# Nanobody mutations against ribosome-binding factor A

The target is ribosome-binding factor A from the Parcubacteria group.

Target sequence: MSHHQEKLESLIMQLTAEFLERKSPPSQLVTVISCNLSSDSQTVNIGLSIFPESAGAQTLIEIQKLARRLRFELGEKIRSKKIPAVHFTLQTHPLIEEINEKR

Starting nanobody, numbered sequentially: QVQLVESGGGLVQPGRSLRLSCAASGYIIRYFAMAWYRQAPGKQRELVASIYRRGITNYADSVKGRFTISRDNGKNTVYLQMNSLKPEDTAVYYCNVAFTNYWGQGTQVTVSS

In silico complex, binder last:
């Protein structure tokens, strides 16, 4: 991955985290845990951790509905010729699983 | 450009305290999970403590009740308060934006009589 793509990936990750703080339900903790921009910059996969885990699949469905809105907001803030299409995936993280196990 | 700078390490006697700091730039830590890891000589890097958005924290069993992770979003800084230090806490401590390859350089903590 080029240095330019690494900077774009980091910016997308930051902007996505800010966006989801505004849009996610207050009863759920949605955390951006990965951001993987394709080599051609046409797509970006954003990995999410969602707590409580029992709400994860439904919350992901609702967040996927926001992908076009996020792409639009990225386009307003990114000075790149390419604004990637956004795809969200649910990812398990050991820290979240550890919290769930102790509750 | 993302940078994490740890500080506050040192040599201390068992039973004493240290406070580690991790100043972040390039990321607004309010929106992310932050973590402290440690690596002792000859051992794998291990998670010590994590702090999520809205103040949810988690700790390794070996440090529960002795260590407290916190953050100051206004200073974009994460802290690790380490009380009742033991020789087995001796390690290089690293700050990390959780789940990313953004790591600090580490700060050495040595607990020895």

All structures and binding outcomes here are computer predictions, not measurements.

## 1. Ser50Asp, Arg54Asn and Tyr102Pro

The starting nanobody is the current lead. It has no reliable modelled placement, so the contacts of its CDR2 residues Ser50 and Arg54 and CDR3 residue Tyr102 are unknown. Would you agree that this mutant is predicted to bind better?

No, it is predicted to bind worse. It also lacks a reliable placement, so contacts cannot explain why.

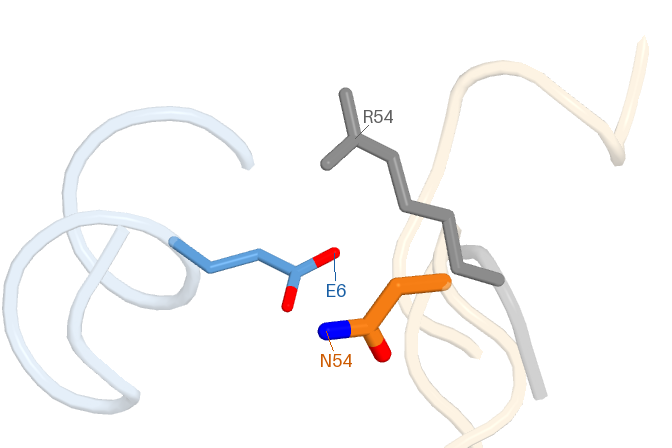
Arg54Asn near target Glu6, with the old binder overlaid on the new pose, the old side chain gray, the new orange and the target blue. These views use one predicted model apiece and draw its polar contacts as dashes; the description keeps to bonds found in a majority of the models.

## 2. Asn58Gly and Phe99Ala

Binder Asn58 in CDR2 and Phe99 in CDR3 have no known partners. With both trimmed, does the modelled binder become less sticky?

Yes, it is predicted to be less sticky. Its position remains uncertain, leaving the cause open.

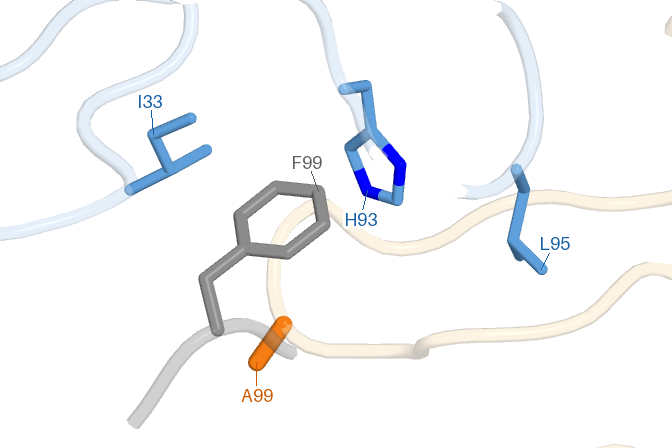
Phe99Ala with target Ile33, His93 and Leu95.

## 3. Tyr27Asp and Phe32Tyr

Neither of these aromatic residues in the binder's CDR1 has established contacts. Could replacing them cost some predicted grip?

Yes, the computed grip loosens. There is again no dependable structure to interpret, and the starting design remains the current lead.

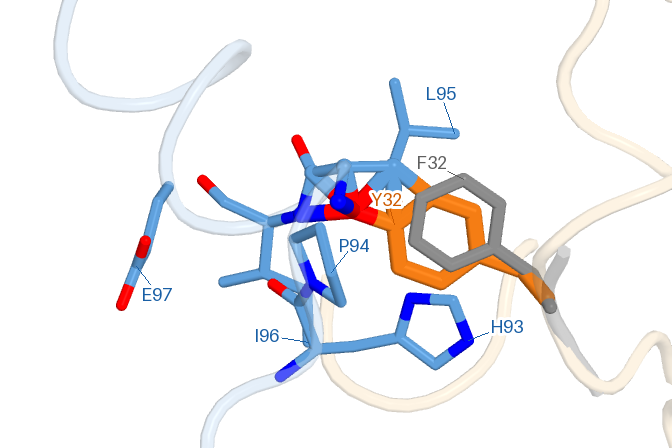
Phe32Tyr near target His93 through Glu97, with the old binder overlaid on the new pose.

## 4. Tyr52Phe and Asn58Gln

In CDR2, with contacts still unknown, binder Tyr52 loses its hydroxyl and Asn58 grows by one carbon. This mutant is a better predicted binder: agree or disagree?

Agree, it is predicted to bind better, and it becomes the current lead. The complex now has a credible arrangement, with binder Phe52 against target His93 and Ile96, and binder Gln58 against target Ile99. A less polar ring may suit this largely hydrophobic patch, though either mutation could be responsible.

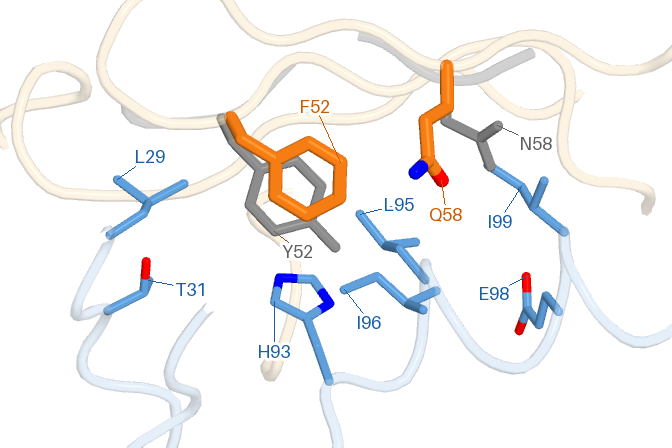
Tyr52Phe and Asn58Gln with target Leu29, His93, Ile96 and Ile99.

## 5. Tyr27Leu and Phe32Leu

Binder Tyr27 grazes target Ser10, Met13 and Gln14, while binder Phe32 rests on Met13, Gln14 and Ala17 of the same target helix. With two leucines, is the binder expected to be less sticky?

Yes, predicted stickiness falls sharply, and the binder can no longer be placed reliably. At least one ring may help seat this version of the nanobody.

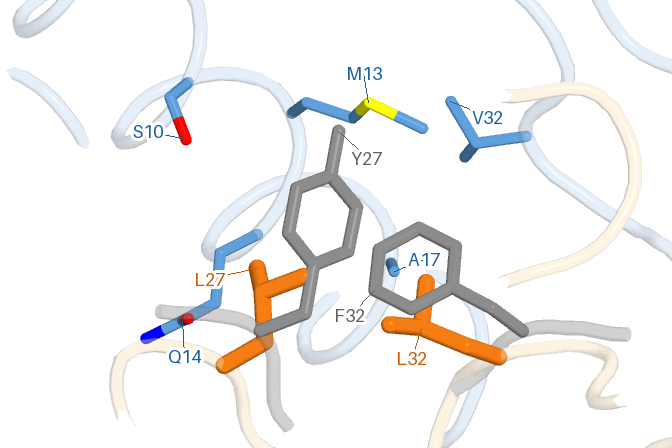
Tyr27Leu and Phe32Leu with target Ser10, Met13, Gln14 and Ala17.

## 6. Ile28Leu and Phe99Asn

The backbone of binder Ile28 hydrogen-bonds to target Gln14, and binder Phe99 lies against target Ile33, His93 and Pro94. Could these mutations weaken the modelled grip?

Yes, the predicted grip loosens greatly, and no convincing arrangement survives. Putting polar asparagine on a mostly nonpolar surface is a plausible cause, although its effect is not isolated.

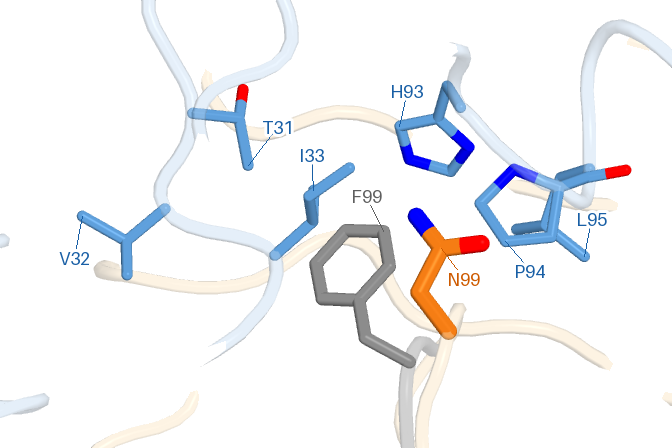
Phe99Asn overlaid on the earlier pose, near target Ile33, His93 and Pro94.

## 7. Arg54Met and Gln58Met

Binder Arg54 hydrogen-bonds to the target backbone at Pro26 and Gln28 and touches target Leu29. Binder Gln58 meets target Ile99. Would you agree that two methionines make a better predicted binder?

No, predicted binding is worse, and the placement becomes uncertain. Methionine cannot donate arginine's hydrogen bonds to the target loop, which may contribute.

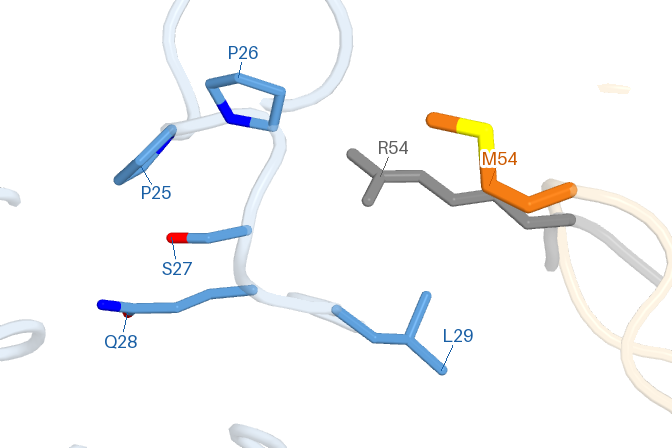
Arg54Met beside target Pro25 through Leu29.

## 8. Arg53Asn and Gln58Leu

Binder Arg53 leans on target Leu29 and hydrogen-bonds to the backbone of target Val30, while binder Gln58 touches target Ile99. Does this mutant become less sticky in the model?

No, it is predicted to be stickier, and both mutations carry forward. Binder Asn53 keeps the backbone bond and adds a bond to target Thr31, while binder Leu58 sits on target Leu95 and Ile96. Binder Ser50 gains a hydrogen bond to target His93, and binder Phe52 reaches target Leu29 and Thr31, though a few contacts elsewhere disappear. A short amide plausibly suits the strand, and leucine the hydrophobic helix.

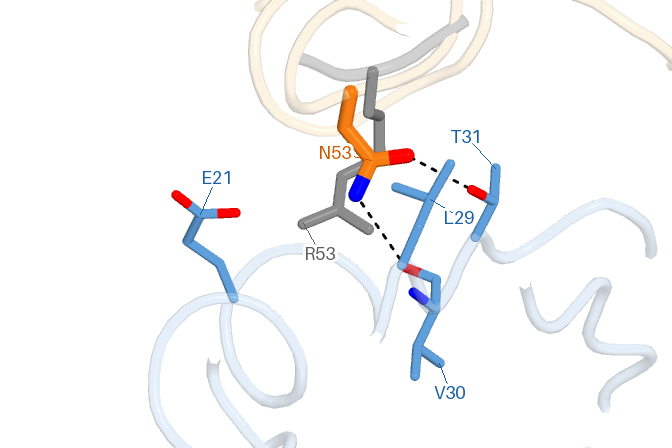
Arg53Asn with target Glu21, Leu29, Val30 and Thr31.

## 9. Ile28Asn, Tyr31Phe and Asn101Arg

Binder Ile28 and Asn101 have no steady partners in the current lead, while its Tyr31 covers target Ala17, Glu18 and Glu21. Could these mutations cost some predicted grip?

No, the computed grip tightens, and all three are kept. Binder Asn28 brushes target Gln14, and binder Phe31 retains the old ring's partners. Binder Arg101 forms a salt bridge with target Glu9 and a hydrogen bond with target Asn36. That charge pairing is an attractive explanation, but the credit cannot be divided.

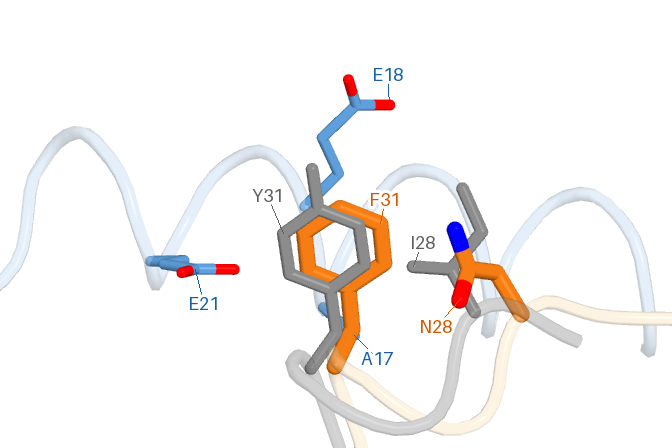
Tyr31Phe and Ile28Asn with target Ala17, Glu18 and Glu21.

## 10. Tyr27Leu and Phe32Leu

Binder Tyr27 rests on target Gln14, and binder Phe32 on target Met13, Gln14 and Ala17. The double leucine mutant is predicted to outbind the current lead: agree or disagree?

Agree, predicted binding improves, making this the current lead. Binder Leu27 still meets target Gln14, and binder Leu32 meets target Met13 and Ala17. Among other shifts, the backbone of binder Asn28 bonds to target Gln14 in place of binder Gly26. The same pair does far worse in mutant 5, so the intervening mutations probably change how CDR1 fits the helix.

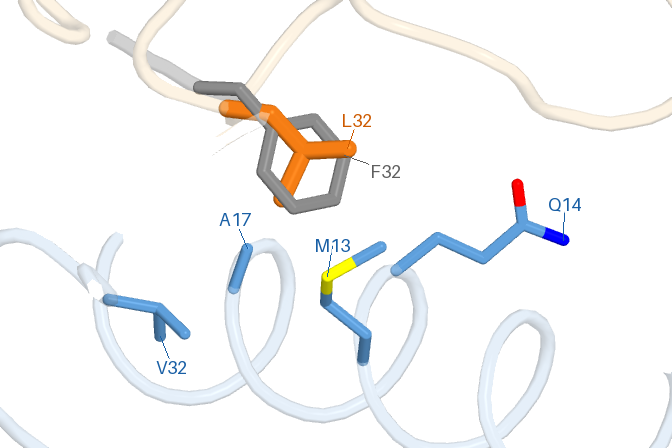
Phe32Leu with target Met13, Gln14, Ala17 and Val32.

## 11. Asn53Tyr, Leu58Tyr and Ala98Pro

Binder Asn53 hydrogen-bonds to target Glu21, Thr31 and the Val30 backbone. Binder Leu58 contacts target His93, Leu95 and Ile96, and binder Ala98 skims target Met13 and Val32 through Ser34. Is the mutant expected to be less sticky?

Yes, it is predicted to be much less sticky, with no trustworthy placement. The tyrosines may crowd the interface, or proline may distort CDR3.

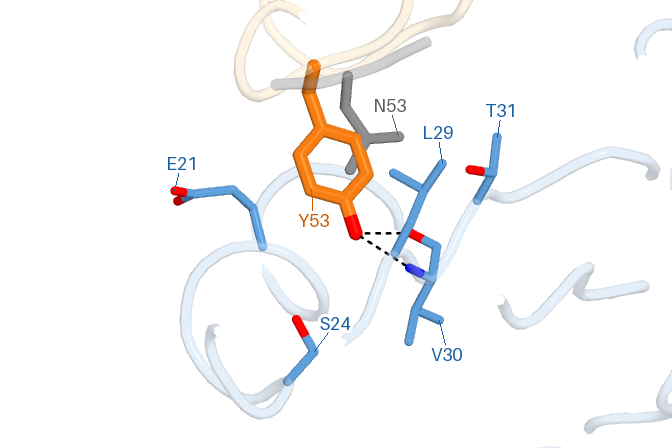
Asn53Tyr with target Glu21, Leu29, Val30 and Thr31.

## 12. Leu32Glu and Phe52Pro

Binder Leu32 sits against target Met13 and Ala17, and binder Phe52 against target Leu29, Thr31 and His93. Could this pair loosen the modelled grip?

Yes, the predicted loss is large, and the binder has no settled position. Likely causes include a charge facing a nonpolar patch and the removal of a ring that spans two parts of the target.

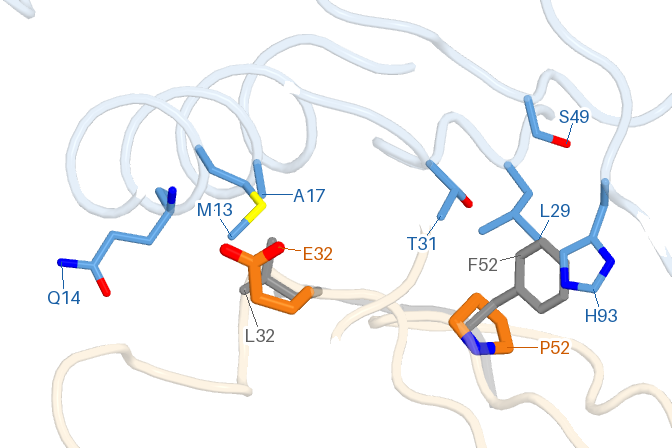
Leu32Glu and Phe52Pro overlaid on the earlier pose, near target Met13, Ala17, Leu29 and His93.

## 13. Val97Gln and Tyr102Leu

Binder Val97 just reaches target Met13. Binder Tyr102 hydrogen-bonds to target Glu9 and the Glu6 backbone, and lies on target Ser10 and Met13. Would you agree that this mutant improves predicted binding?

No, it is predicted to bind worse. Binder Gln97 bonds to target Ser10, but binder Leu102 touches only target Glu6. Losing tyrosine's ring and hydroxyl may outweigh the new contacts.

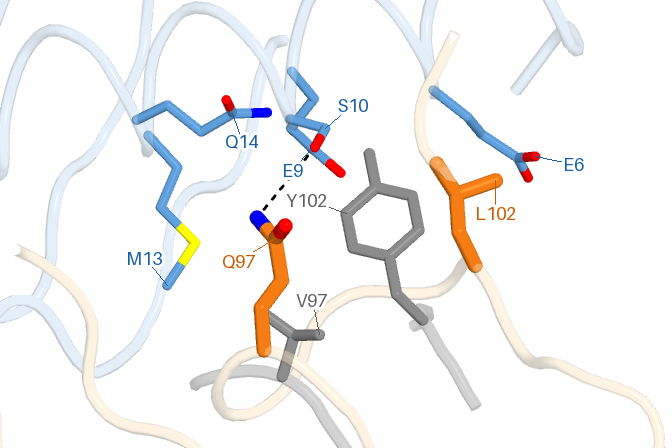
Val97Gln and Tyr102Leu with target Glu6, Glu9, Ser10 and Met13.

## 14. Leu27Ile, Asn53Gln and Arg101Phe

Binder Leu27 touches target Gln14, and binder Asn53 bonds to target Glu21, Val30 and Thr31. Binder Arg101 rests on target Met1 and pairs with target Glu9. Does the modelled binder become less sticky?

Yes, predicted stickiness drops. Binder Ile27 and Gln53 preserve their predecessors' contacts, but Phe101 finds no steady partner, and binder Tyr102 loses its bond to target Glu9. Losing both links to that acidic residue seems the likeliest cause.

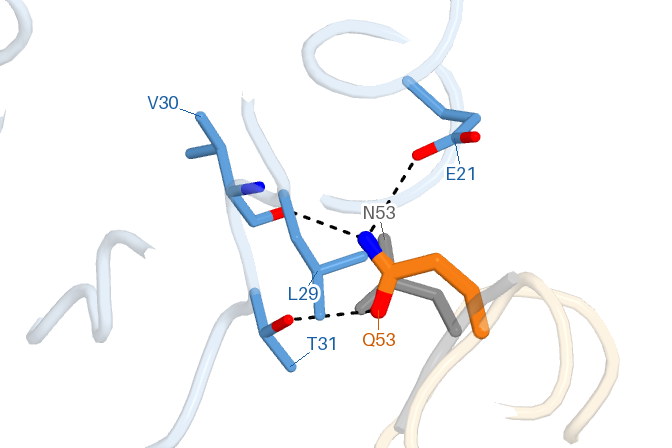
Asn53Gln with target Glu21, Leu29, Val30 and Thr31.

## 15. Ser50Thr and Phe99Leu

Binder Ser50 hydrogen-bonds to target His93, and binder Phe99 contacts target Ile33, His93 and Pro94. Could these mutations cost some predicted grip?

No, the computed grip tightens, and this mutant becomes the current lead. Binder Thr50 keeps the hydrogen bond and also presses against target His93. Binder Leu99 touches target Ile33 and Pro94 and forms a backbone-to-backbone hydrogen bond with that isoleucine. The smaller side chain may let CDR3 approach the strand, while threonine's methyl may fill spare room.

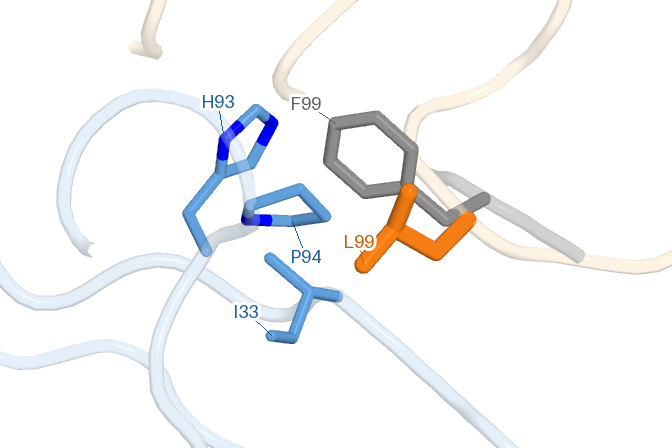
Phe99Leu with target Ile33, His93 and Pro94.

## 16. Asn28Asp and Leu58Ile

Binder Asn28 bonds through its backbone to target Gln14, and binder Leu58 lies on target Leu95 and Ile96. This mutant is a better predicted binder: agree or disagree?

Disagree; predicted binding is about equal, and the current lead stays. Binder Asp28 keeps the backbone bond but sits near the like charge of target Glu18. Binder Ile58 keeps both partners and adds target Ile99. Small gains and penalties may cancel.

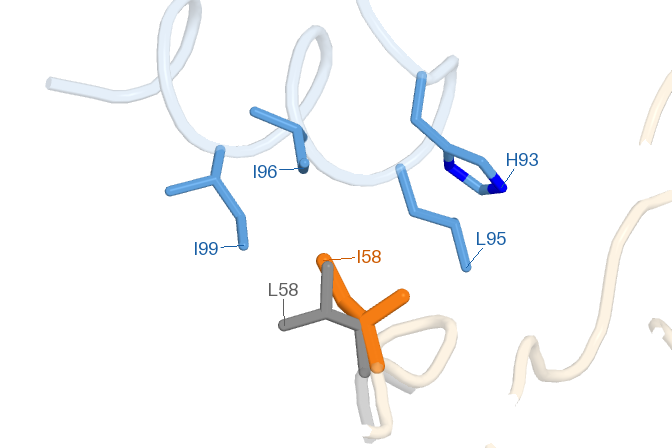
Leu58Ile with target His93, Leu95, Ile96 and Ile99.

## 17. Phe31Arg and Phe52His

Binder Phe31 covers target Ala17, Glu18 and Glu21, while binder Phe52 meets target Leu29, Thr31 and His93. Is this mutant expected to be less sticky?

Yes, it is predicted to be far less sticky. Binder Arg31 adds a salt bridge to target Glu21, but binder His52 loses target Thr31. Binder Asn53 also loses its bond to the target Val30 backbone, and binder Leu32 leaves target Ala17. The added charge pair apparently cannot offset a poorer fit.

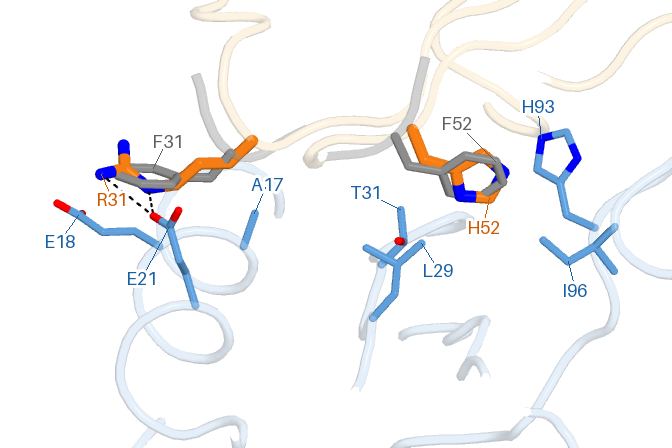
Phe31Arg and Phe52His with target Ala17, Glu21, Leu29, Thr31 and His93.

## 18. Leu58Gly and Arg101Asn

Binder Leu58 contacts target Leu95 and Ile96, and binder Arg101 contacts target Met1 and Glu9. Could shortening both cost the binder some modelled grip?

Yes, the predicted grip loosens. Binder Gly58 only grazes target Leu95, binder Asn101 has no steady partner, and binder Thr50 loses its bond to target His93. Reduced hydrophobic contact and the missing salt bridge could each contribute.

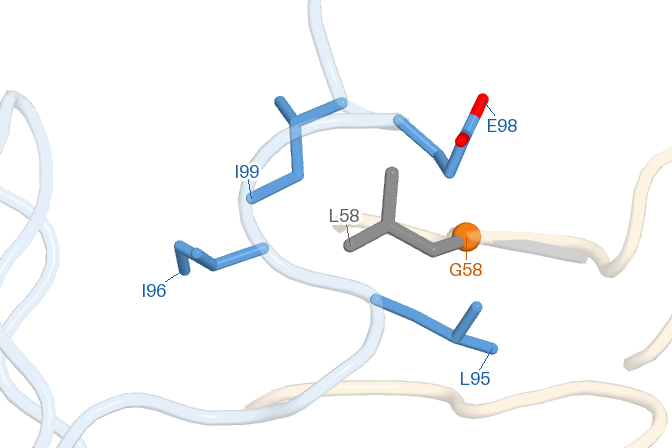
Leu58Gly with target Leu95, Ile96, Glu98 and Ile99.

## 19. Arg101Asn and Tyr102Leu

Binder Arg101 touches target Met1 and pairs with target Glu9. Binder Tyr102 bonds to target Glu9 and the Ser10 backbone while resting on target Ser10 and Met13. Would you agree that this mutant is predicted to bind better than the current lead?

No, predicted binding is far worse. Neither new residue holds a steady contact, and links to target Ala17, Ile33 and His93 are lost elsewhere. The original pair probably anchors CDR3 to the helix, helping seat the other loops.

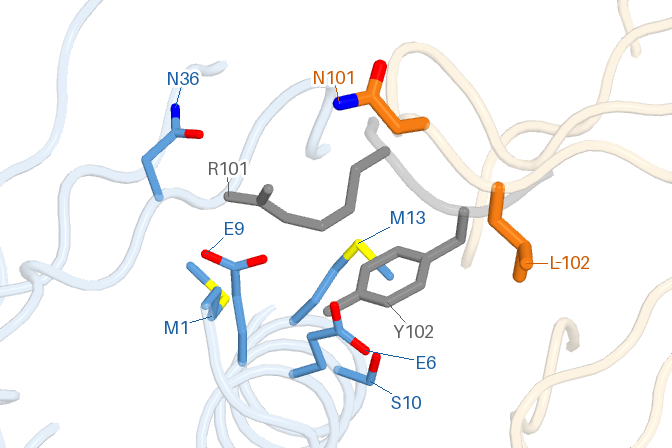
Arg101Asn and Tyr102Leu with target Met1, Glu9, Ser10 and Met13.

## What this target wants from a binder

Mutant 15 is the best design overall, with a confidently modelled interface and far better predicted binding than the start. It carries Tyr27Leu, Ile28Asn, Tyr31Phe, Phe32Leu, Ser50Thr, Tyr52Phe, Arg53Asn, Asn58Leu, Phe99Leu and Asn101Arg.

Final sequence: QVQLVESGGGLVQPGRSLRLSCAASGLNIRFLAMAWYRQAPGKQRELVATIFNRGITLYADSVKGRFTISRDNGKNTVYLQMNSLKPEDTAVYYCNVALTRYWGQGTQVTVSS

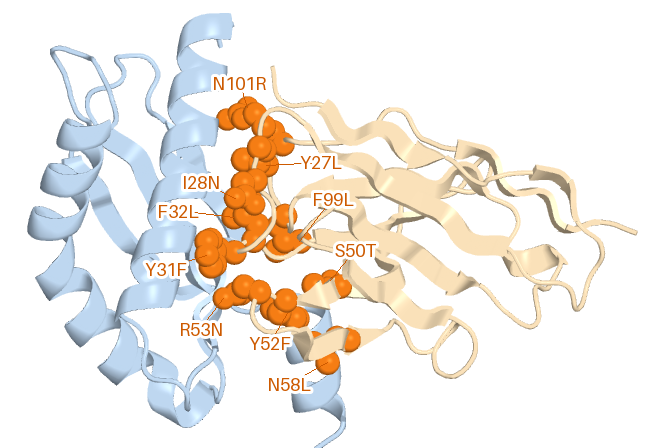
The final complex, with the target pale blue, the binder pale orange and side chains that differ from the start as orange spheres.

In CDR1, the predictions favor nonpolar side chains, Leu27, Phe31 and Leu32, along the target helix from Met13 to Glu21. The leucine pair helps only after other positions have changed.

In CDR2, they favor Thr50 bonding to target His93, and a phenyl ring at binder position 52 spanning target Leu29, Thr31 and His93. Hydrogen-bond donors, binder Asn53 and Arg54, suit the target backbone between Pro25 and Val30. Leucine, or perhaps isoleucine, at binder position 58 suits target Leu95 and Ile96.

In CDR3, they favor a hydrophobic Leu99 beside target Ile33 and Pro94, with binder Arg101 and Tyr102 offering a positive charge and a hydroxyl to target Glu9.

Because every mutant combines mutations, these individual preferences are inferences. The predictions argue against charge at binder position 32, a polar side chain at 99, proline at 52 or 98, and bulky rings at 53 and 58. They also discourage giving up the ring at 52, the hydrogen bonds at 54 or the contacts with target Glu9.